# Designing an antibody Fv against CutA

A tryptophan on a strand is the most distinctive residue of this site on the divalent-cation tolerance protein CutA, which also includes tyrosines, prolines and acidic helical patches. All structures and binding outcomes here were computed, not measured.

Target sequence: MNLVVLCTVPDEDSAQSIAHALVAEGLAACVNVLPRLTSVYRWEGEVTSGEELLLIIKTRQERYAALEARIKELHPYTVPEIIALPIQHGSKDYLDWLIQSTQ

Starting Fv: VH: EVQLLQSGAELVRPGALVKLSCKASGFNSTDFAIHWVKQRPEQGLEWFGWILLFADFTIYDPKFQGKASITADTSSNTAYLQLSSLTSEDTAVYYCAGQIAADKYLDYWGQGTSVTVSS VL: DVLMTQTPLSLPVSLGDQASISCRSSQSLSRFQGIYFLEWYLQKPGQSPKLLIYKASNRFSGVPDRFSGSGSGTDFTLKISRVEAEDLGVYYCFQTSLYTRTFGGGTKLEIK

Predicted complex (target, then binder):
Amino acid sequence: MNLVVLCTVPDEDSAQSIAHALVAEGLAACVNVLPRLTSVYRWEGEVTSGEELLLIIKTRQERYAALEARIKELHPYTVPEIIALPIQHGSKDYLDWLIQSTQ
Amino acid sequence: EVQLLQSGAELVRPGALVKLSCKASGFNSTDFAIHWVKQRPEQGLEWFGWILLFADFTIYDPKFQGKASITADTSSNTAYLQLSSLTSEDTAVYYCAGQIAADKYLDYWGQGTSVTVSS
Amino acid sequence: DVLMTQTPLSLPVSLGDQASISCRSSQSLSRFQGIYFLEWYLQKPGQSPKLLIYKASNRFSGVPDRFSGSGSGTDFTLKISRVEAEDLGVYYCFQTSLYTRTFGGGTKLEIK
Repeated sequence: MNLVVLCTVPDEDSAQSIAHALVAEGLAACVNVLPRLTSVYRWEGEVTSGEELLLIIKTRQERYAALEARIKELHPYTVPEIIALPIQHGSKDYLDWLIQSTQ
Repeated sequence: EVQLLQSGAELVRPGALVKLSCKASGFNSTDFAIHWVKQRPEQGLEWFGWILLFADFTIYDPKFQGKASITADTSSNTAYLQLSSLTSEDTAVYYCAGQIAADKYLDYWGQGTSVTVSS
Repeated sequence: DVLMTQTPLSLPVSLGDQASISCRSSQSLSRFQGIYFLEWYLQKPGQSPKLLIYKASNRFSGVPDRFSGSGSGTDFTLKISRVEAEDLGVYYCFQTSLYTRTFGGGTKLEIK
């Protein structure tokens, strides 16, 4: 099963360090780094907001556990946002490439 | 132990170009980053750029775009800082500093390279 | 642009005194989970800077416990409980919480 993993990061250097490590180590086929977004959340009873970046990570299920562990090593937050969604459909050639890139 | 060894002092003329080096050794991580920091005489520190040593990716402070070019040679674990169109304001000590992993701090520093721009 | 203002610019002390150095940011440095990516460095004369404190309050390995960092939001403080001769030099705060990276202007700790 192929996955899209969403991970937010606080800044560009966290984004680039994680993205390059995951791809270079074969844990992800591709990482898109989306520029600044606004996160809105409740913290210690208050609704607050902050600017972050979003990583859209393409991988396969067999790599997910190692991918999550590697992100936690590189991520500056104690409890980083890391969530996975199944890729229900994708172009065959792209999904074949995804599998080959995460062996 | 991680060590950063910088190239020797430079005495150059205004309008010239200089290329400084920072050779990294003693690390075993693929997520090593090299930062460049400027310090003018009798003045403070100024961060101006960063390169992920094992990737072709750099970030600059906008104030230094066009002045500075940061590159790397992964086969020699060396980062380079090229400064163009030199003026007296570029007279400074240039440090390289290393960052490993997610801890955003700069725990390894080179000895600094003095650049003097004189007319 | 994020402005980091350190005070005082010069701090004369006697050995054994307590010293306190302030760093103020023009914007809040708060990140998710109350994290502040703010660091303190010491540069002794003729030397490269050395890391003392990271994430506002964590001492780096090998840093004596007489150094402590504190603060939140826009206001941060480095304290030295008993100044020793080896502590003399210029102290810099450095923020990396925002998408830019900025040193403070420095505080020179020197003998009266």

Numbering is sequential along each chain. Residues marked VH or VL are the binder's, and unmarked ones are CutA's. Each step was built on the running best and compared with it.

## 1. VH Phe57Met and VL Tyr99Lys

VH Phe57Met with VL Tyr99Lys weakened the modelled interaction. The original rings, in CDR-H2 and CDR-L3, had rested against Gln16 and Arg36 respectively. Lysine beside Arg36 could be repelled, but the variant could not be placed reliably, so the cause stayed uncertain. The starting design was kept.

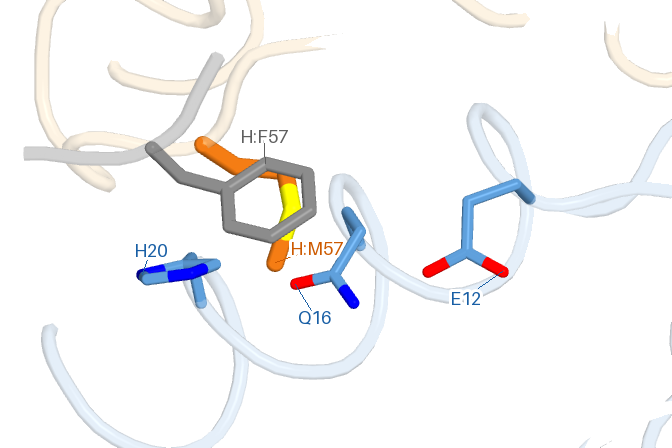
VH Phe57Met laid onto the earlier pose near Glu12, Gln16 and His20, with the old side chain gray, the new orange and target residues blue. These views use one predicted model apiece and draw its polar contacts as dashes; the description keeps to bonds found in a majority of the models.

## 2. VH Ala101Ile and Ala102Met

The modelled interaction grew stronger with VH Ala101Ile and Ala102Met in CDR-H3. Isoleucine reached Ser17 and Leu74, where alanine had made no stable contact, while methionine kept Leu74 and exchanged His75 for Glu73. VH Asp31 also gained a salt bridge to Arg70. Fuller hydrophobic cover of Leu74 plausibly helped, and the pair became the running best.

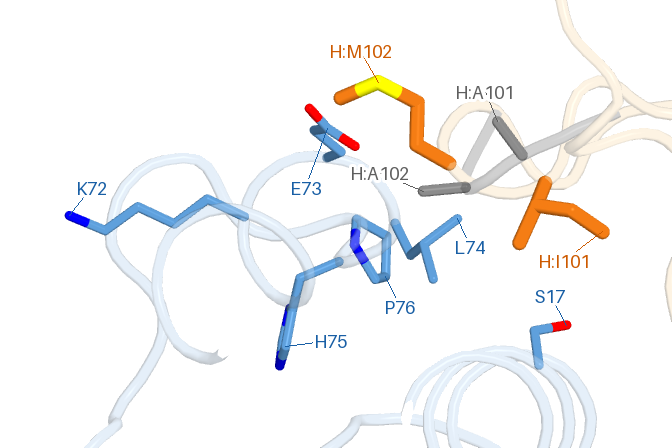
VH Ala101Ile and Ala102Met near Ser17, Glu73, Leu74 and His75.

## 3. VH Phe54Ser and VL Gln33Phe

Combining VH Phe54Ser and VL Gln33Phe left the modelled interaction about the same. The CDR-H2 serine gave up Ala21. In CDR-L1, phenylalanine kept Trp43 and added Tyr77, but the backbone hydrogen bond with Tyr41 disappeared. Gains and losses may have cancelled, and neither mutation was kept.

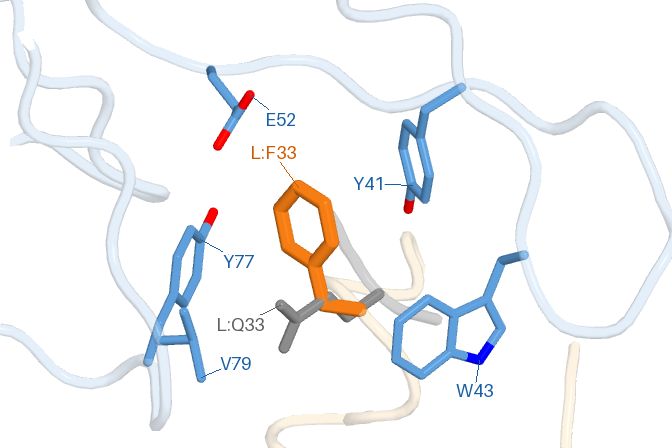
VL Gln33Phe near Tyr41, Trp43 and Tyr77.

## 4. VH Leu52Gly and Phe57Pro

VH Leu52Gly and Phe57Pro made the modelled interaction much weaker. These CDR-H2 side chains had covered a helix face at Gln16, Ser17 and His20. Glycine removes bulk and proline constrains the backbone, so either could have disrupted that fit, though no dependable structure emerged to show it. Both were discarded.

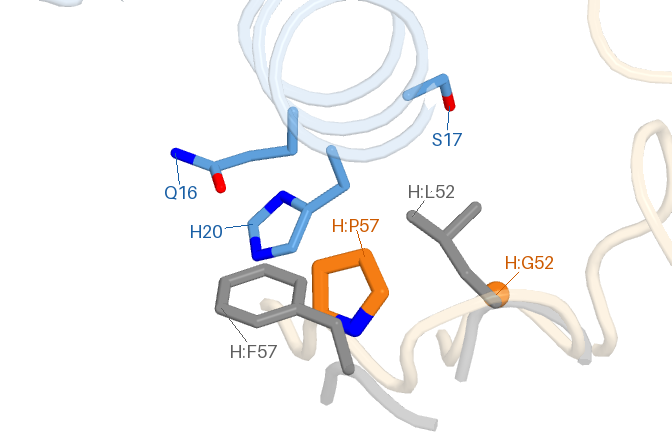
VH Leu52Gly and Phe57Pro near Gln16, Ser17 and His20.

## 5. VL Arg31Trp

With VL Arg31Trp, the modelled interaction became much stronger. The CDR-L1 arginine had hydrogen-bonded to the backbones of Pro10 and Glu51, whereas tryptophan lay against Trp43 and Thr48. Aromatic packing may have contributed, as may new contacts from VH Ile59 to Glu12, VL Phe37 to Tyr77 and VL Thr96 to Asp11. This became the running best.

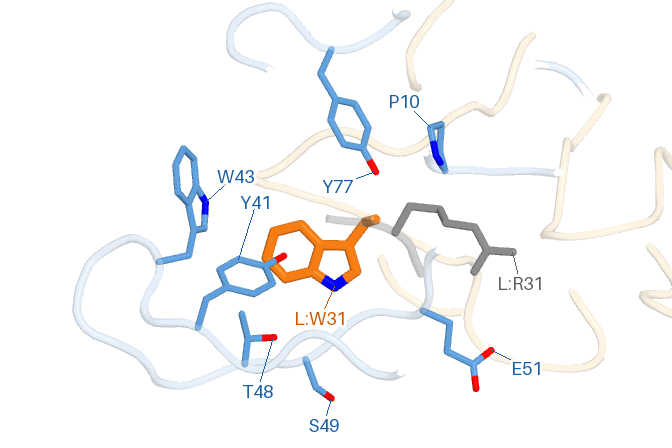
VL Arg31Trp near Pro10, Trp43, Thr48 and Glu51.

## 6. VH Met102Ser and VL Ser97Thr

The modelled interaction held level after VH Met102Ser and VL Ser97Thr. The new serine still touched Leu74 and replaced packing against Glu73 with a hydrogen bond to its backbone. VL residue 97, in CDR-L3, only grazed Asp11 in either form. The running best stood.

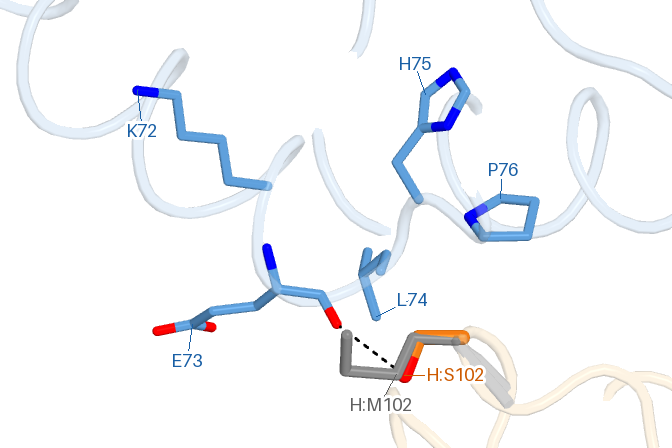
VH Met102Ser near Glu73 and Leu74.

## 7. VH Met102Ser and VL Phe32Tyr

Pairing VH Met102Ser with VL Phe32Tyr made no clear difference to the modelled interaction. Serine retained Leu74 but lost Glu73, and the CDR-L1 tyrosine retained Tyr77 but lost Tyr41 and Glu52. The lost contacts seemed dispensable here. Neither mutation was adopted.

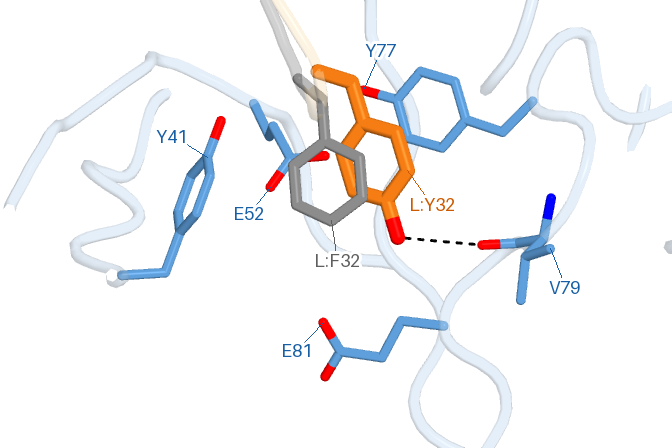
VL Phe32Tyr near Tyr41, Glu52 and Tyr77.

## 8. VL Gln33Leu and Gly34Ile

A much weaker modelled interaction followed VL Gln33Leu and Gly34Ile. The glutamine had met Trp43 and formed a backbone hydrogen bond with Tyr41, while the glycine skimmed Trp43. Branched isoleucine may not suit a turn built around glycine, but the pose was unresolved and the mutations were not separated. Both were dropped.

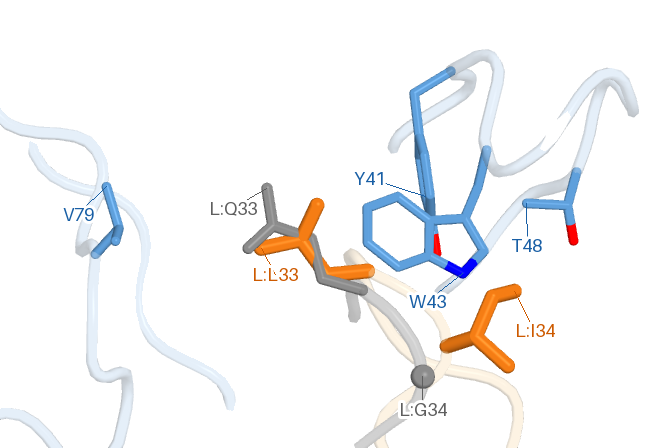
VL Gln33Leu and Gly34Ile near Tyr41 and Trp43.

## 9. VH Asp31Lys

VH Asp31Lys, in CDR-H1, weakened the modelled interaction. Aspartate had paired with Arg70 and touched Leu74, despite lying near the like charge of Glu73. Lysine contacted only Glu73, without forming a salt bridge. The Arg70 pairing apparently mattered more than relieving that repulsion, and aspartate stayed.

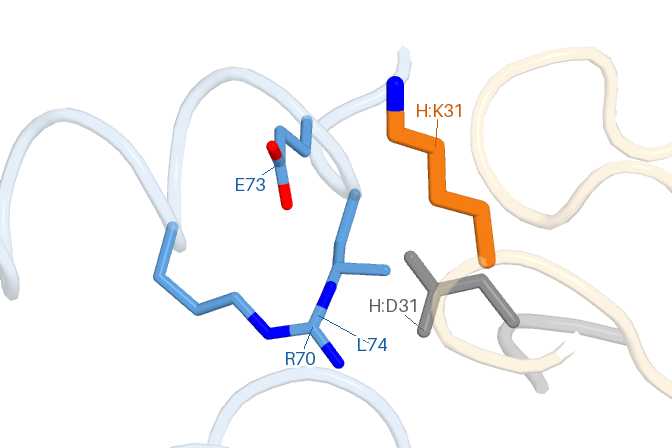
VH Asp31Lys near Arg70, Glu73 and Leu74.

## 10. VH Met102Ser

On its own, VH Met102Ser left the modelled interaction essentially unchanged. Serine kept Leu74 and lost Glu73, while VH Thr30 gained a hydrogen bond to Arg70. The long side chain thus looked unnecessary, hinting that VH Ile101 had mattered more in step 2, although it was never tested alone. Methionine remained.

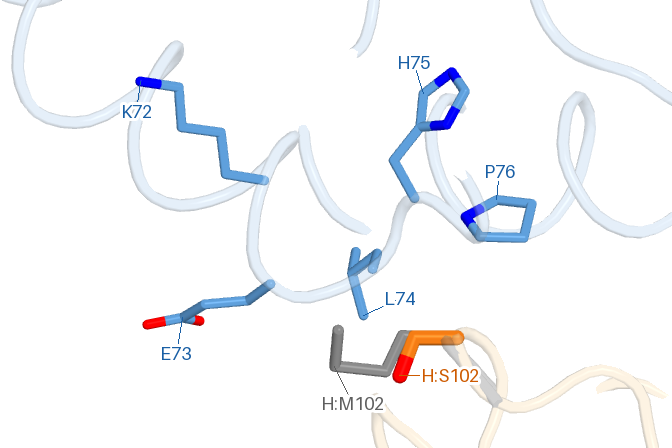
VH Met102Ser near Glu73, Leu74 and His75.

## 11. VL Ser30Pro and Phe37Leu

The modelled interaction became weaker with VL Ser30Pro and Phe37Leu in CDR-L1. Proline lost a marginal contact with Glu51. Phenylalanine had spanned Pro10, Pro76 and Tyr77, but leucine reached only Pro10. A flat ring probably suits this cluster of rings better, though the new proline may also have strained the loop. The pair was rejected.

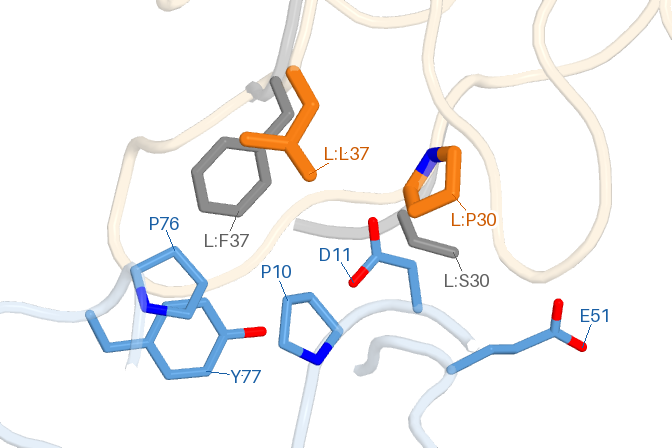
VL Ser30Pro and Phe37Leu near Pro10, Glu51, Pro76 and Tyr77.

## 12. VL Phe32Tyr

VL Phe32Tyr alone did not noticeably shift the modelled interaction. The ring stayed against Glu52 and Tyr77 but left Tyr41, and the added hydroxyl found no hydrogen-bond partner on CutA. Either aromatic seemed acceptable, and phenylalanine was retained.

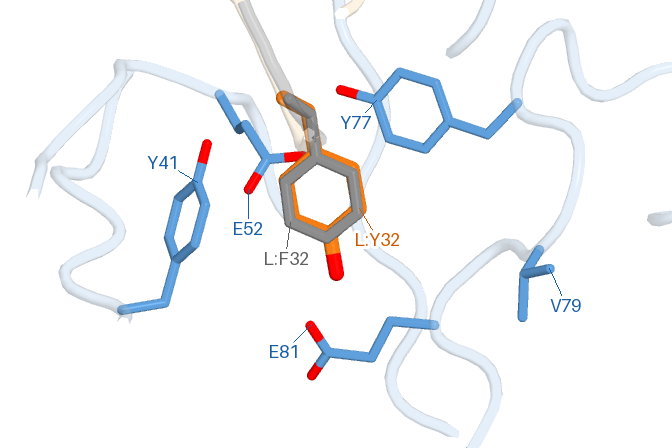
VL Phe32Tyr beside Tyr41, Glu52 and Tyr77.

## 13. VL Tyr99Ala

VL Tyr99Ala left the modelled interaction far weaker. Tyrosine had lain against Glu12 and Leu53 and hydrogen-bonded to the Arg36 backbone; alanine kept only Glu12. Neighbouring VL Leu98 also lost its backbone hydrogen bond with Glu12 and its Arg36 contact, suggesting that the ring braced CDR-L3. Tyrosine stayed.

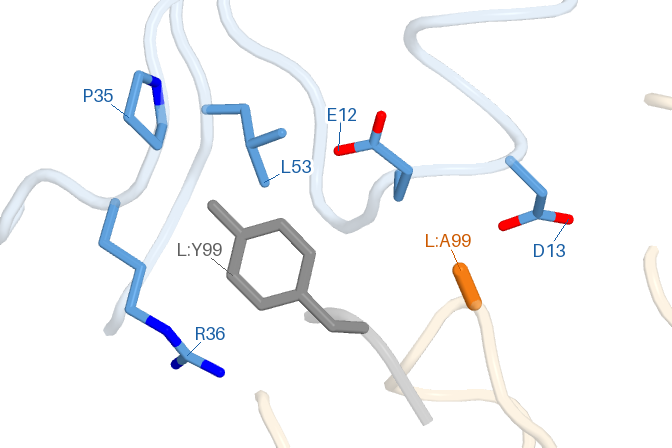
VL Tyr99Ala near Glu12, Arg36 and Leu53.

## 14. VL Trp31Ser and Tyr99Arg

Together, VL Trp31Ser and Tyr99Arg gave a weaker modelled interaction. Serine exchanged the Trp43 and Thr48 packing for a backbone hydrogen bond with Tyr41. Arginine formed a salt bridge with Glu12 but lost Leu53 and Arg36, and VL Leu98 again lost its backbone bond. The new polar contacts evidently did not compensate, and the running best was unchanged.

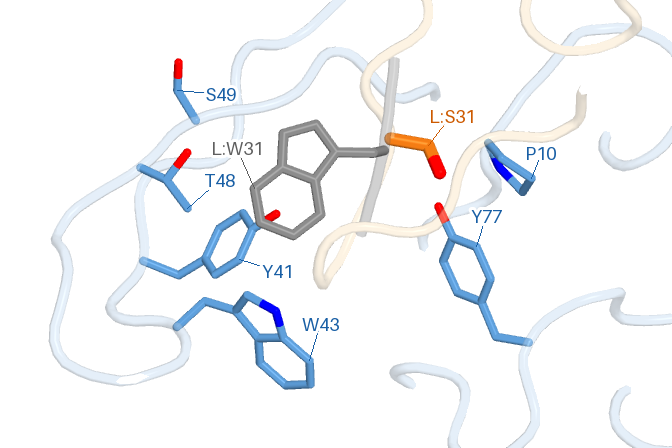
VL Trp31Ser near Tyr41, Trp43 and Thr48.

## 15. VL Thr96Tyr

After VL Thr96Tyr in CDR-L3, the modelled interaction was much as before. Threonine had sat against Asp11, which the larger tyrosine only brushed. VH Lys104 gained a hydrogen bond to Ser14, while VL Trp31 lost Trp43 and VL Phe37 lost Tyr77. The extra bulk brought no apparent net benefit and was not kept.

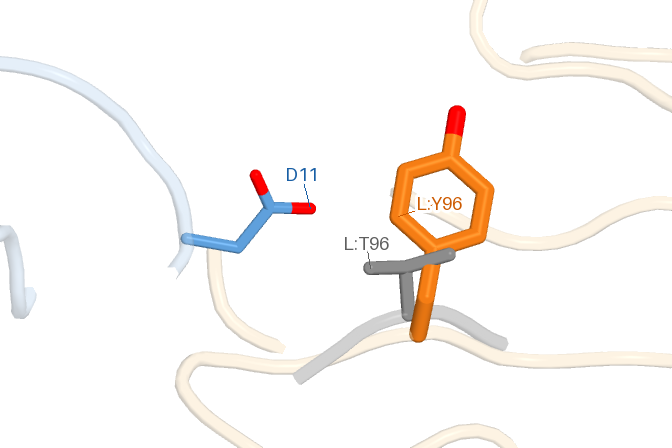
VL Thr96Tyr near Asp11.

## 16. VL Trp31Arg and Thr100Ser

VL Trp31Arg with Thr100Ser strengthened the modelled interaction, and both were carried forward. The restored arginine left Trp43 and Thr48 for Pro10, hydrogen-bonding to its backbone, while VL Phe32 and VL Ile35 regained contacts with Tyr77. VL residue 100, in CDR-L3, had no stable target contact before or after.

The contacts did not explain why reversing step 5 could accompany a further gain. This design differed from that of step 2 only by VL Thr100Ser, so an indirect effect on the loop was possible, as was variation between predictions.

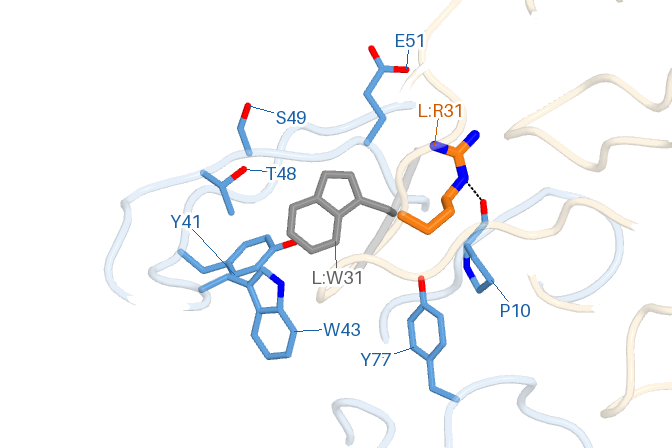
VL Trp31Arg near Pro10, Trp43 and Thr48.

## The overall best design

The step 16 design was the best overall. It differed from the start by VH Ala101Ile, VH Ala102Met and VL Thr100Ser, and had a much stronger modelled interaction with a confidently predicted interface.

Final Fv: VH: EVQLLQSGAELVRPGALVKLSCKASGFNSTDFAIHWVKQRPEQGLEWFGWILLFADFTIYDPKFQGKASITADTSSNTAYLQLSSLTSEDTAVYYCAGQIIMDKYLDYWGQGTSVTVSS VL: DVLMTQTPLSLPVSLGDQASISCRSSQSLSRFQGIYFLEWYLQKPGQSPKLLIYKASNRFSGVPDRFSGSGSGTDFTLKISRVEAEDLGVYYCFQTSLYSRTFGGGTKLEIK

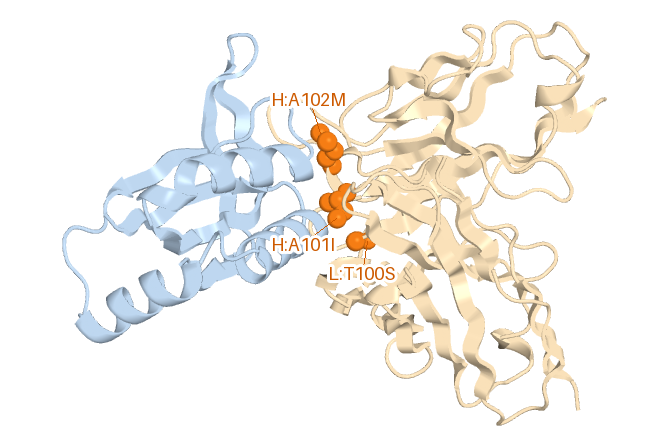
The final complex, with CutA pale blue, the Fv pale orange and side chains that differ from the start as orange spheres.

## What CutA wants from a binder

The predictions favored tyrosine at VL 99, reaching Leu53 and the Arg36 backbone, and an acid at VH 31, facing Arg70. Paired mutations also supported hydrophobic bulk at VH 101 beside Leu74, large nonpolar residues at VH 52 and 57 over the His20 helix, and an aromatic at VL 37 against Pro10, Pro76 and Tyr77. VH Lys104 and VL Arg101 supplied positive charge to the Asp11 and Asp13 patch, but were never varied.

There was latitude at VH 102 (methionine or serine), VL 32 (phenylalanine or tyrosine) and VL 96 (threonine or tyrosine). At VL 31, tryptophan was favored alongside VL Thr100, yet the best design combined arginine with VL Ser100.

The predictions argued against shrinking VL Tyr99 or reversing the charge of VH Asp31. With less certainty about the individual mutations, they also disfavored a basic residue at VL 99, glycine and proline at VH 52 and 57, and branched hydrophobic residues at VL 33 and 34 together.